# Fitting an antibody to a mixed surface on NAD(P)H-quinone oxidoreductase subunit O

How do you grip a surface where greasy side chains, charges of both signs and exposed backbone sit side by side? Covering hydrocarbon releases water, but covering a polar group has a cost unless the binder supplies a new partner. That is the problem posed by this site on NAD(P)H-quinone oxidoreductase subunit O from Synechococcus elongatus.

Here is the target: MAAALKKGSLVRAIAEQLQGSVELLASDGRIPSYVLETNGEILDIKGDYALVRFSRPTPNVWLRLDQLQSAA

And here is our starting antibody Fv: VH: QVQLVQSGAEVKKPGASVKVSCKASGYTFTESLINWMRQAPGQGLEWMGWILPYSGLQTYADKFQGRVTFTLDTSISTAYMELSRLRSDDTAVYYCARTNRIDDEDIFLTDIWGQGTLVTVSS VL: DVVMTQSPLSLPVTLGQPASISCRSSQSLVDGEGFSYLHWYLQKPGQSPQLLIYLASNRFSGVPDRFSGSGSGTDFTLKISRVEAEDVGVYYCMQVFQLPKTFGQGTKLEIK

Folding the sequences together gives this model.
Amino acid sequence: MAAALKKGSLVRAIAEQLQGSVELLASDGRIPSYVLETNGEILDIKGDYALVRFSRPTPNVWLRLDQLQSAA
Amino acid sequence: QVQLVQSGAEVKKPGASVKVSCKASGYTFTESLINWMRQAPGQGLEWMGWILPYSGLQTYADKFQGRVTFTLDTSISTAYMELSRLRSDDTAVYYCARTNRIDDEDIFLTDIWGQGTLVTVSS
Amino acid sequence: DVVMTQSPLSLPVTLGQPASISCRSSQSLVDGEGFSYLHWYLQKPGQSPQLLIYLASNRFSGVPDRFSGSGSGTDFTLKISRVEAEDVGVYYCMQVFQLPKTFGQGTKLEIK
């Protein structure tokens, strides 16, 4: 059973899904390499997108829900 | 030749709305993000929000939430910004600007700006 | 919101002399890999802003090497080693670490 992702969910980015992703443009500047290695928290959901705050210092990023997996 | 070309200057009365267009050329419209900024006469720059042409995802600065709407017509590579319930302090030059990925790196820069659109709000 | 504070706001400079502009943020702009999310723009008279320096210290393509950026975290500096007439305009720092993106007030560089 896959739990539905929602505000507050602990997640990880799926590396294969992020390569070349246009969604990363919402970050501005750059995406630190450790985004793929750390957990994030969903702060908001708009349609198929989640705003994610990672546990190490990053800008907040918008990612598609299908680019995220539960980390709980 | 990457460029963003905006619609012409507008004069509006308080309470009206304005819609500014921003036509992109020289790059793939859906592979970049469009920011909107404004600059009141003799003043600094203020970020209003962005829209992602790929999907229509958008974010507005809280100050403009409820008054601004970003839209797209991807068939003509054009973004629009509509600001409603205009006040005299909305008089400004409005800019669109793209954020683009630099080569194959995960570095994203706002590198190309439109020429600006003066919107004057006066009674 | 992250407040960006520039100094000076007005900078008259003699041609050929150096110029220095300070930008300070109310919050840290650095990530865990040491990159600071601070950009510098120049708005020449009657023109749209143009990117000069990105991520605190990197010159954008086509920007002359007399421009350099430094600093990290909360304190940043833009330097022009020898001011030329074409450098006249208003310089802005902008942070992109948190939304809303925010700009400094601008520094107007003039030739005296």
């Amino acid at each position: 059973m896959a739990a539905a992702l929602k505000k507050g969910s602990l997640v990880r980015a799926i590396a294969e899904q992020l390569q070349g992703s246009v969604e990363l443009l919402a970050s501005d500047g750059r995406i630190p390499s450790y985004v793929l290695e750390t957990n994030g928290e969903i702060l908001d959901i708009k349609g198929d997108y989640a705003l994610v705050r990672f546990s190490r210092p990053t800008p907040n990023v918008w990612l598609r829900l299908d680019q995220l997996q539960s980390a709980a | 030749q990457v460029q963003l070309v905006q619609s012409g200057a507008e004069v509006k009365k308080p309470g009206a709305s304005v819609k500014v267009s921003c036509k992109a050329s020289g790059y793939t419209f859906t592979e970049s993000l469009i920011n909107w900024m404004r600059q009141a006469p003799g003043q600094g720059l203020e970020w209003m929000g962005w829209i992602l042409p790929y999907s229509g995802l958008q974010t507005y600065a809280d100050k403009f939430q409820g008054r601004v709407t970003f839209t797209l017509d991807t068939s003509i590579s054009t973004a629009y910004m509509e600001l409603s319930r205009l006040r005299s302090d909305d008089t400004a030059v409005y800019y669109c600007a793209r954020t683009n990925r630099i080569d194959d790196e995960d570095i994203f820069l706002t590198d190309i700006w439109g020429q600006g659109t003066l919107v004057t709000v006066s009674s | 919101d992250v407040v960006m504070t520039q100094s000076p706001l007005s900078l008259p400079v003699t041609l050929g002399q150096p110029a220095s502009i300070s930008c300070r943020s109310s919050q840290s702009l650095v990530d865990g890999e040491g990159f600071s999310y601070l950009h510098w723009y120049l708005q020449k008279p009657g023109q749209s802003p143009q990117l000069l320096i990105y991520l605190a210290s990197n010159r954008f393509s086509g920007v002359p090497d007399r421009f350099s950026g430094s600093g990290s975290g909360t304190d940043f500096t833009l330097k022009i080693s020898r001011v030329e007439a074409e450098d006249v305009g208003v310089y802005y720092c902008m942070q992109v670490f948190q939304l809303p993106k925010t700009f400094g007030q601008g520094t107007k560089l003039e030739i005296k």

All the structures and binding effects we discuss are computed predictions, with no laboratory measurement behind them. Antibody residues are labelled heavy or light and numbered sequentially along each chain.

At the start, the heavy chain covers target V22, L24, L25 and A26 on a helix, along with K46, Y49 and W62 on strands. The light chain mainly meets the target's loops around D28, R30 and P59. Each variant is made from the best design so far and compared with it.

## 1. Heavy T99I

We begin in CDR-H3 with heavy T99I, and predicted affinity is essentially unchanged. Threonine hydrogen-bonds to target D28. Isoleucine has no hydroxyl and instead rests against target L25 and D28, while heavy T110 gains a backbone hydrogen bond to D28. The new contacts may offset the lost one. We keep threonine.

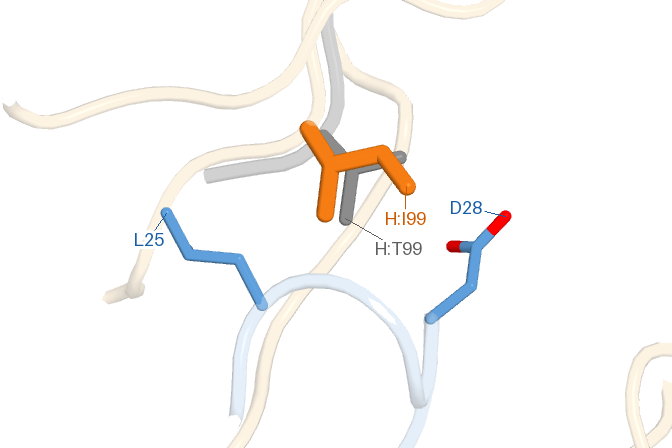
Heavy T99I, with the old side chain in gray, the new one in orange, and target L25 and D28 in blue. Here and below, any dashes link polar atoms that lie close in one sampled model; the discussion ignores those that don't recur across predictions.

## 2. Light F97T + K101R

Light F97T + K101R, both in CDR-L3, gives a large predicted loss. Originally, the phenylalanine lies across target P57, T58 and P59, and the lysine forms a salt bridge with target D28. The variant cannot be placed reliably, so its contacts are unknown. Removing the ring or reshaping the cation could each be costly, and we take neither forward.

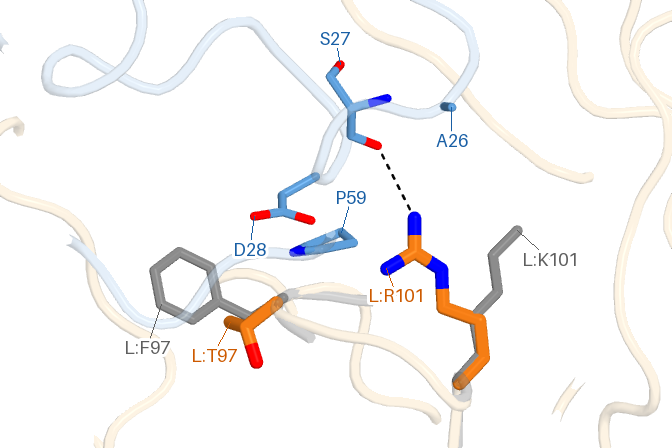
Light F97T + K101R near target A26, S27, D28 and P59, with the old binder laid onto the new pose.

## 3. Light F35Y

In CDR-L1, light F35Y is computed to be neutral. Either ring sits against target R30, which suggests that the aromatic face does the work. Hydrogen bonds appear elsewhere, to target K46, R56 and N60, without a net predicted benefit, and phenylalanine stays.

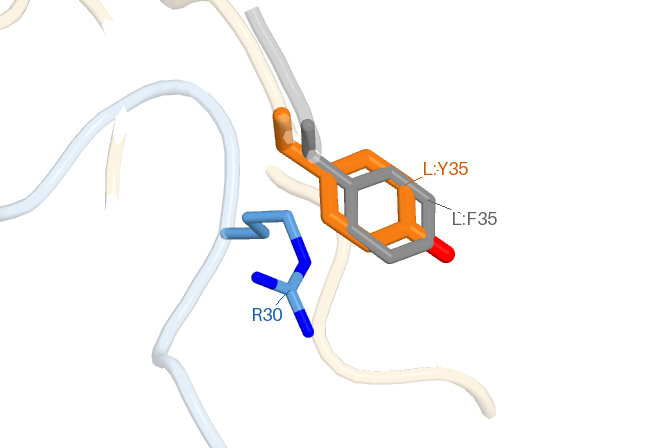
Light F35Y beside target R30.

## 4. Heavy Q58T

Heavy Q58T, in CDR-H2, is expected to hurt. Glutamine makes a backbone hydrogen bond to target K46, whereas threonine hardly reaches it, and neighboring heavy L57 loses its contact with that lysine too. Branching close to the main chain may shift the loop. We leave the substitution behind.

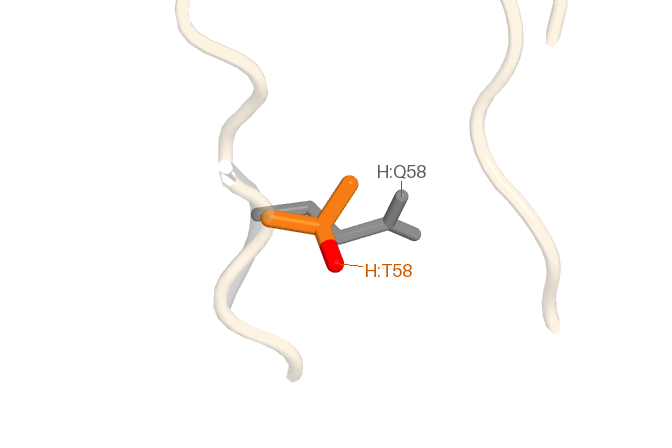
Heavy Q58T, with no target residue near enough to be drawn.

## 5. Light V96A

Next comes light V96A in CDR-L3, and predicted affinity is higher. Valine and alanine both touch target D28, so the contacts alone do not explain the gain. Perhaps a smaller hydrocarbon leaves the aspartate more room to settle among its polar partners. This becomes the best design so far.

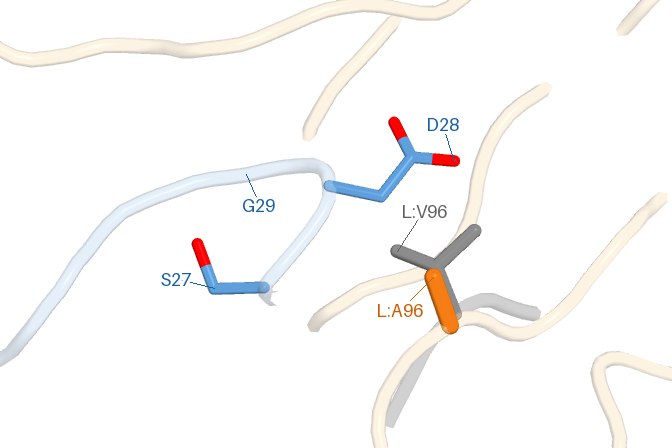
Light V96A with target S27, D28 and G29.

## 6. Light Y37V

Light Y37V, in CDR-L1, is computed to be strongly unfavorable. Notice that tyrosine has two jobs: it lies against target G29, R30 and P59, and it hydrogen-bonds to the backbone of R30. Valine, short and nonpolar, only grazes G29. New contacts on the heavy side apparently cannot compensate, so we retain tyrosine.

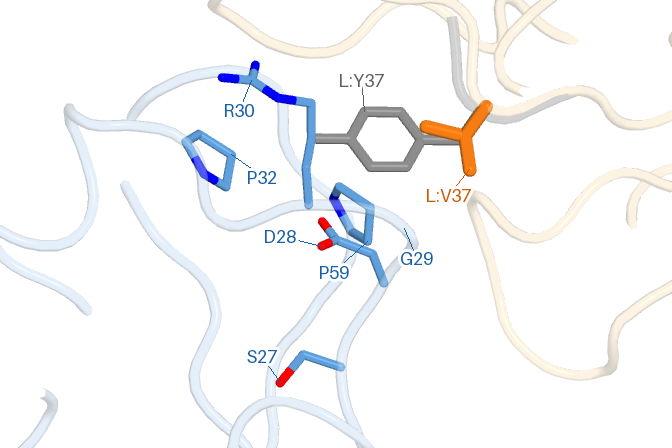
Light Y37V with target S27 through R30, P32 and P59.

## 7. Heavy Y54V + D106E

With heavy Y54V + D106E, predicted affinity is probably lower. In CDR-H2, valine keeps tyrosine's contact with target V22. In CDR-H3, glutamate skims target G29 and R30 as aspartate does, and just reaches L24 and I31. Elsewhere, heavy T99 loses its packing with target D28, and heavy R101 with target G20. We cannot assign the effect to either substitution, and both are dropped.

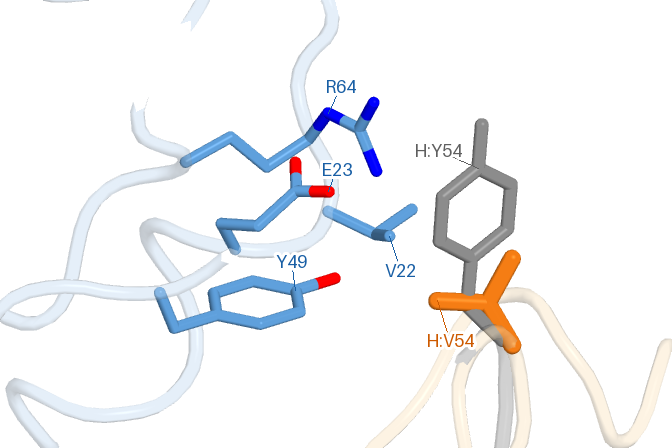
Heavy Y54V with target V22, E23, Y49 and R64.

## 8. Heavy D106W

Heavy D106W brings a large predicted loss. Where aspartate scarcely meets the target, tryptophan presses against target L24 and I31 and adds a main-chain hydrogen bond with I31. But heavy T99 loses its packing with target D28, and heavy R101 lets go of target G20 and S21. The bulky ring may win its contacts by displacing the rest of CDR-H3. Aspartate stays.

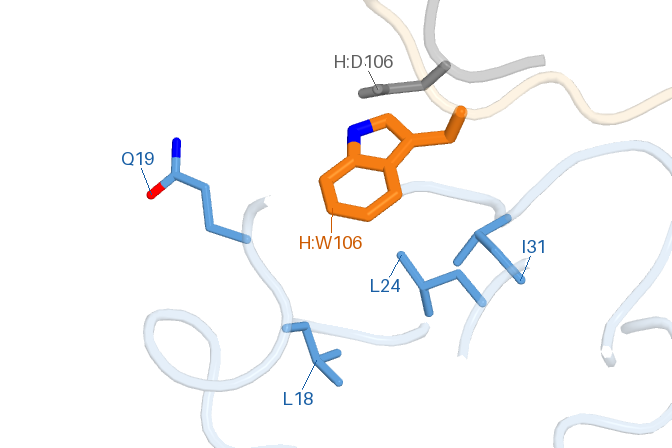
Heavy D106W among target L18, Q19, L24 and I31.

## 9. Light D31Y + L99G

Light D31Y + L99G is expected to hurt badly. In CDR-L1, the aspartate forms a salt bridge with target R30 and touches P32; in CDR-L3, the leucine meets target N60. No dependable arrangement emerges for the variant. Lost charge pairing and a floppier loop are both plausible causes, and we discard the pair.

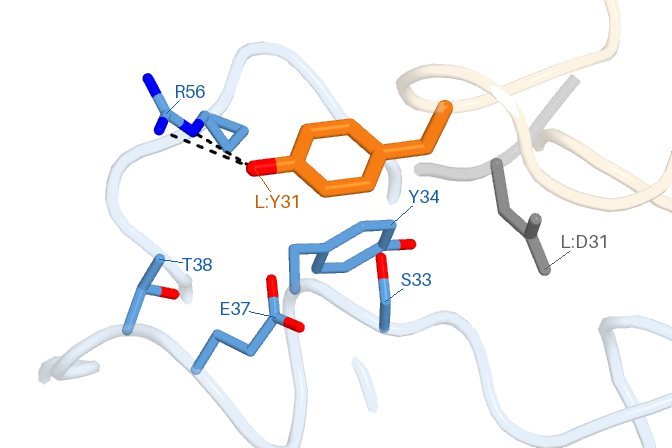
Light D31Y near target S33, Y34, E37, T38 and R56, with the old binder overlaid on the new pose.

## 10. Heavy Q58T + T99Q

For heavy Q58T + T99Q, predicted affinity is far lower. This time heavy T58 keeps the backbone hydrogen bond to target K46. At heavy 99, threonine by now touches target L25 and D28; glutamine stays against D28 and hydrogen-bonds to the backbone of target L25 and S27.

Meanwhile, light H39 loses its bond to the target D28 backbone, and heavy F108 its contact with target R30. The longer glutamine may crowd this region, but Q58T was already unfavorable alone, so we cannot divide the blame. Neither is kept.

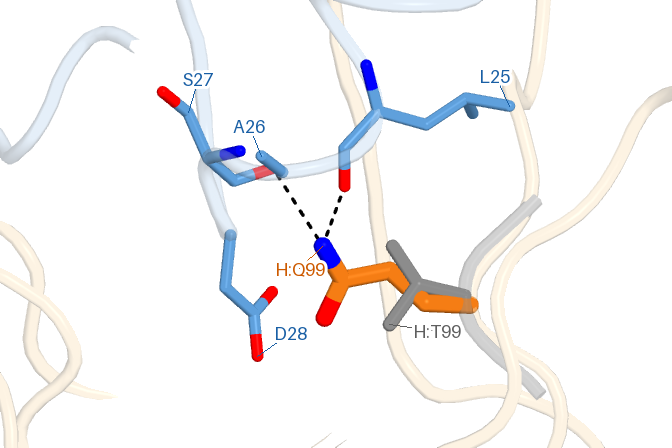
Heavy T99Q beside target L25, A26, S27 and D28.

## 11. Heavy Y54F

Heavy Y54F removes just a hydroxyl and is computed to be unfavorable. The ring still meets target V22. The losses appear in CDR-H3, where heavy T99 and T110 give up contacts with target D28, and heavy R101 with target G20. The hydroxyl may suit the polar surroundings, though no direct contact establishes that. We keep tyrosine.

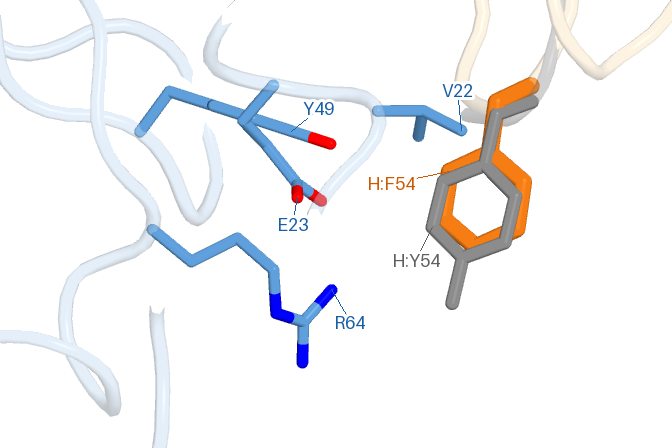
Heavy Y54F with target V22, E23, Y49 and R64.

## 12. Heavy Y54I

At the same position, heavy Y54I gives a predicted loss and is set aside. Isoleucine also touches target V22, and heavy R101 again loses target G20. Valine, phenylalanine and isoleucine all preserve the V22 contact, so hydrophobic packing seems to be only part of what tyrosine offers.

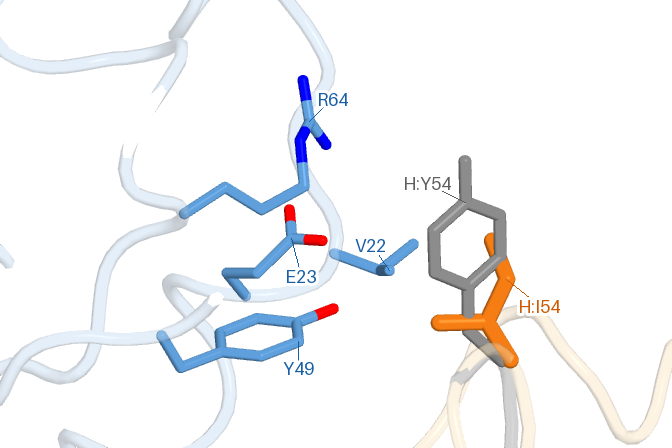
Heavy Y54I with target V22, E23, Y49 and R64.

## 13. Heavy L33V

Over in CDR-H1, heavy L33V lowers predicted affinity. Both side chains contact target L25 and A26, but heavy R101 loses its hold on target G20 and S21. Valine is a carbon shorter, so reaching the same helix may require a shift that is felt elsewhere. Leucine remains.

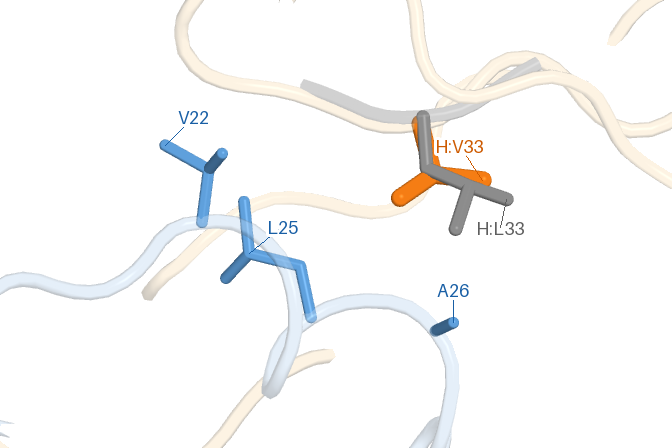
Heavy L33V facing target V22, L25 and A26.

## 14. Heavy Y54P + light L99D

Heavy Y54P + light L99D is a probable predicted loss. Proline nearly loses tyrosine's contact with target V22. Aspartate keeps leucine's contact with target N60 and adds hydrogen bonds to it, yet light K101 loses its salt bridge to target D28. The new acid might distract that lysine, or proline might distort CDR-H2. We carry neither forward.

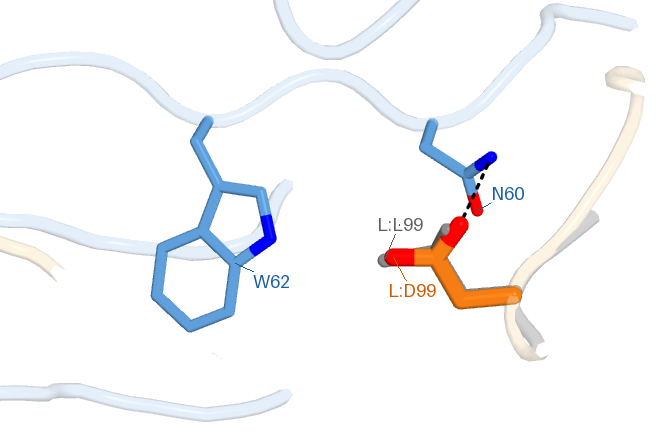
Light L99D beside target N60 and W62.

## 15. Heavy T59I + R101H

Heavy T59I + R101H is computed to be favorable. In CDR-H2, threonine only brushes target K46 and W62, while isoleucine settles against W62, a natural match of hydrocarbon and indole. In CDR-H3, histidine gives up arginine's contact with target G20 and its bond to the S21 backbone, and merely grazes target L25.

Better packing is a tempting explanation, but neither substitution is tested alone. Both join light V96A in the best design so far.

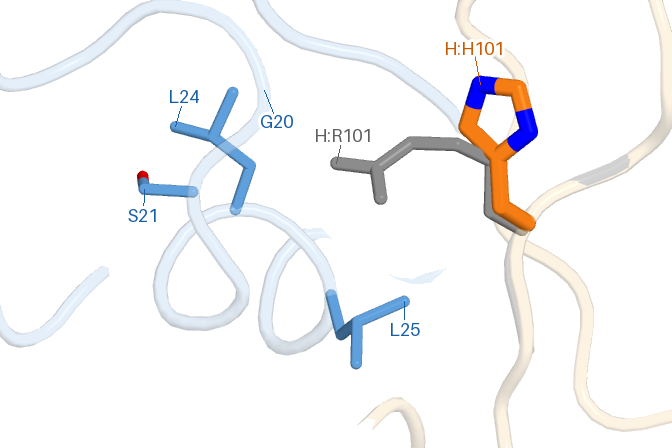
Heavy R101H with target G20, S21, L24 and L25.

## 16. Heavy F108Y

Heavy F108Y, in CDR-H3, is expected to help slightly. Tyrosine preserves the packing against target L24 and L25 and the main-chain hydrogen bond with G29, while the contact with target R30 disappears. The hydroxyl has no evident partner on the target, so the small gain is unexplained. We carry it forward.

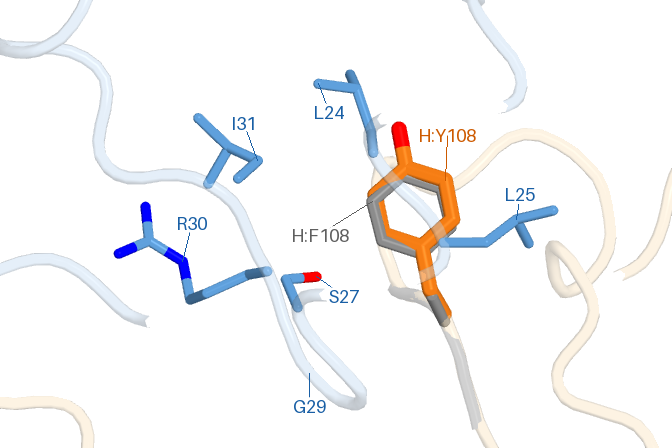
Heavy F108Y with target L24, L25, S27, G29, R30 and I31.

## 17. Light K101Y

Light K101Y produces a large predicted loss. Tyrosine still touches target D28 but cannot replace lysine's salt bridge, and heavy-chain contacts with target V22, L25 and W62 also fall away. The likely lesson is that covering a carboxylate without its countercharge is expensive. Lysine stays.

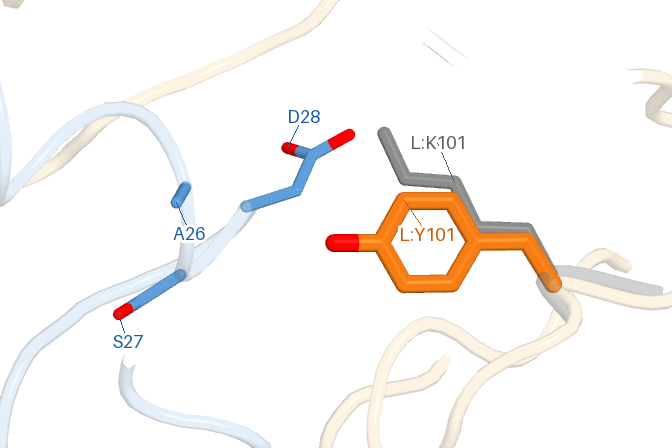
Light K101Y beside target A26, S27 and D28.

## 18. Light V30L + E33S

Light V30L + E33S, in CDR-L1, leaves predicted affinity about the same. Leucine, like valine, hardly reaches target P57. Serine gives up glutamate's salt bridge to target R30, its hydrogen bonds to target S33 and most of its contact with target P32 and Y34. Light D31 loses its bridge to R30 as well.

New contacts with target R56 and N60 may compensate, or competition from water may make those bridges worth little. The pair is not adopted.

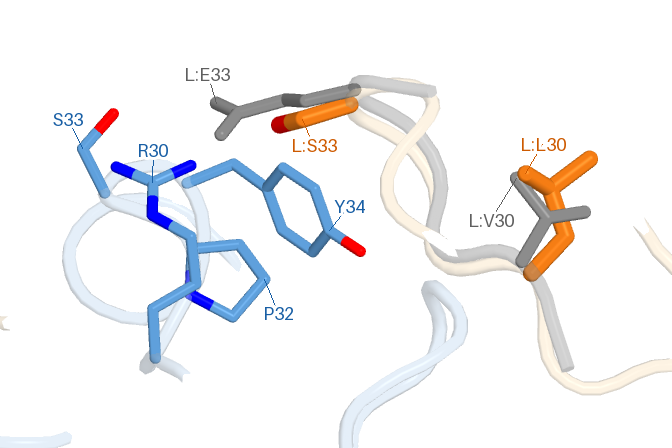
Light V30L + E33S with target R30, P32, S33 and Y34.

## What this target wants

The best design overall carries light V96A and heavy T59I + R101H + F108Y. Its predicted affinity is far higher than at the start, and its interface is modelled with confidence.

Here is its sequence: VH: QVQLVQSGAEVKKPGASVKVSCKASGYTFTESLINWMRQAPGQGLEWMGWILPYSGLQIYADKFQGRVTFTLDTSISTAYMELSRLRSDDTAVYYCARTNHIDDEDIYLTDIWGQGTLVTVSS VL: DVVMTQSPLSLPVTLGQPASISCRSSQSLVDGEGFSYLHWYLQKPGQSPQLLIYLASNRFSGVPDRFSGSGSGTDFTLKISRVEAEDVGVYYCMQAFQLPKTFGQGTKLEIK

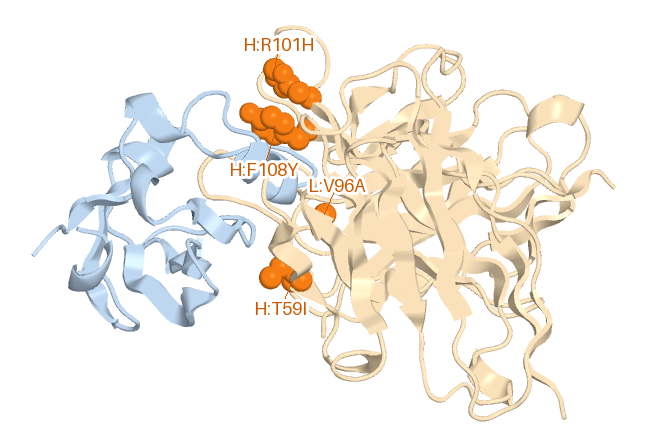
The final complex, with the target pale blue, the binder pale orange and side chains that differ from the start as orange spheres.

Around target D28, the predictions favor a closely fitted polar setting: lysine at light 101 for charge, a small alanine at light 96, and hydrogen bonds from light H39 and heavy T110. Heavy 99 accepts threonine or isoleucine. Nearby, light 37 favors tyrosine, which both packs and bonds to the target backbone, while light F97 covers target P57 through P59. The salt bridges to target R30 look more negotiable.

For the target's helix, the predictions favor leucine at heavy 33, tyrosine at heavy 54 and, narrowly, tyrosine at heavy 108. On the strands, heavy W50 and L57 cover target W62, and glutamine is preferred to threonine at heavy 58. Isoleucine at heavy 59 is favored in combination with histidine at heavy 101.

The predictions argue against removing the countercharge to target D28, shrinking light Y37 or heavy L33, making heavy 54 purely hydrophobic, or putting tryptophan at heavy 106. They favor judging each new contact by what happens to the contacts already in place.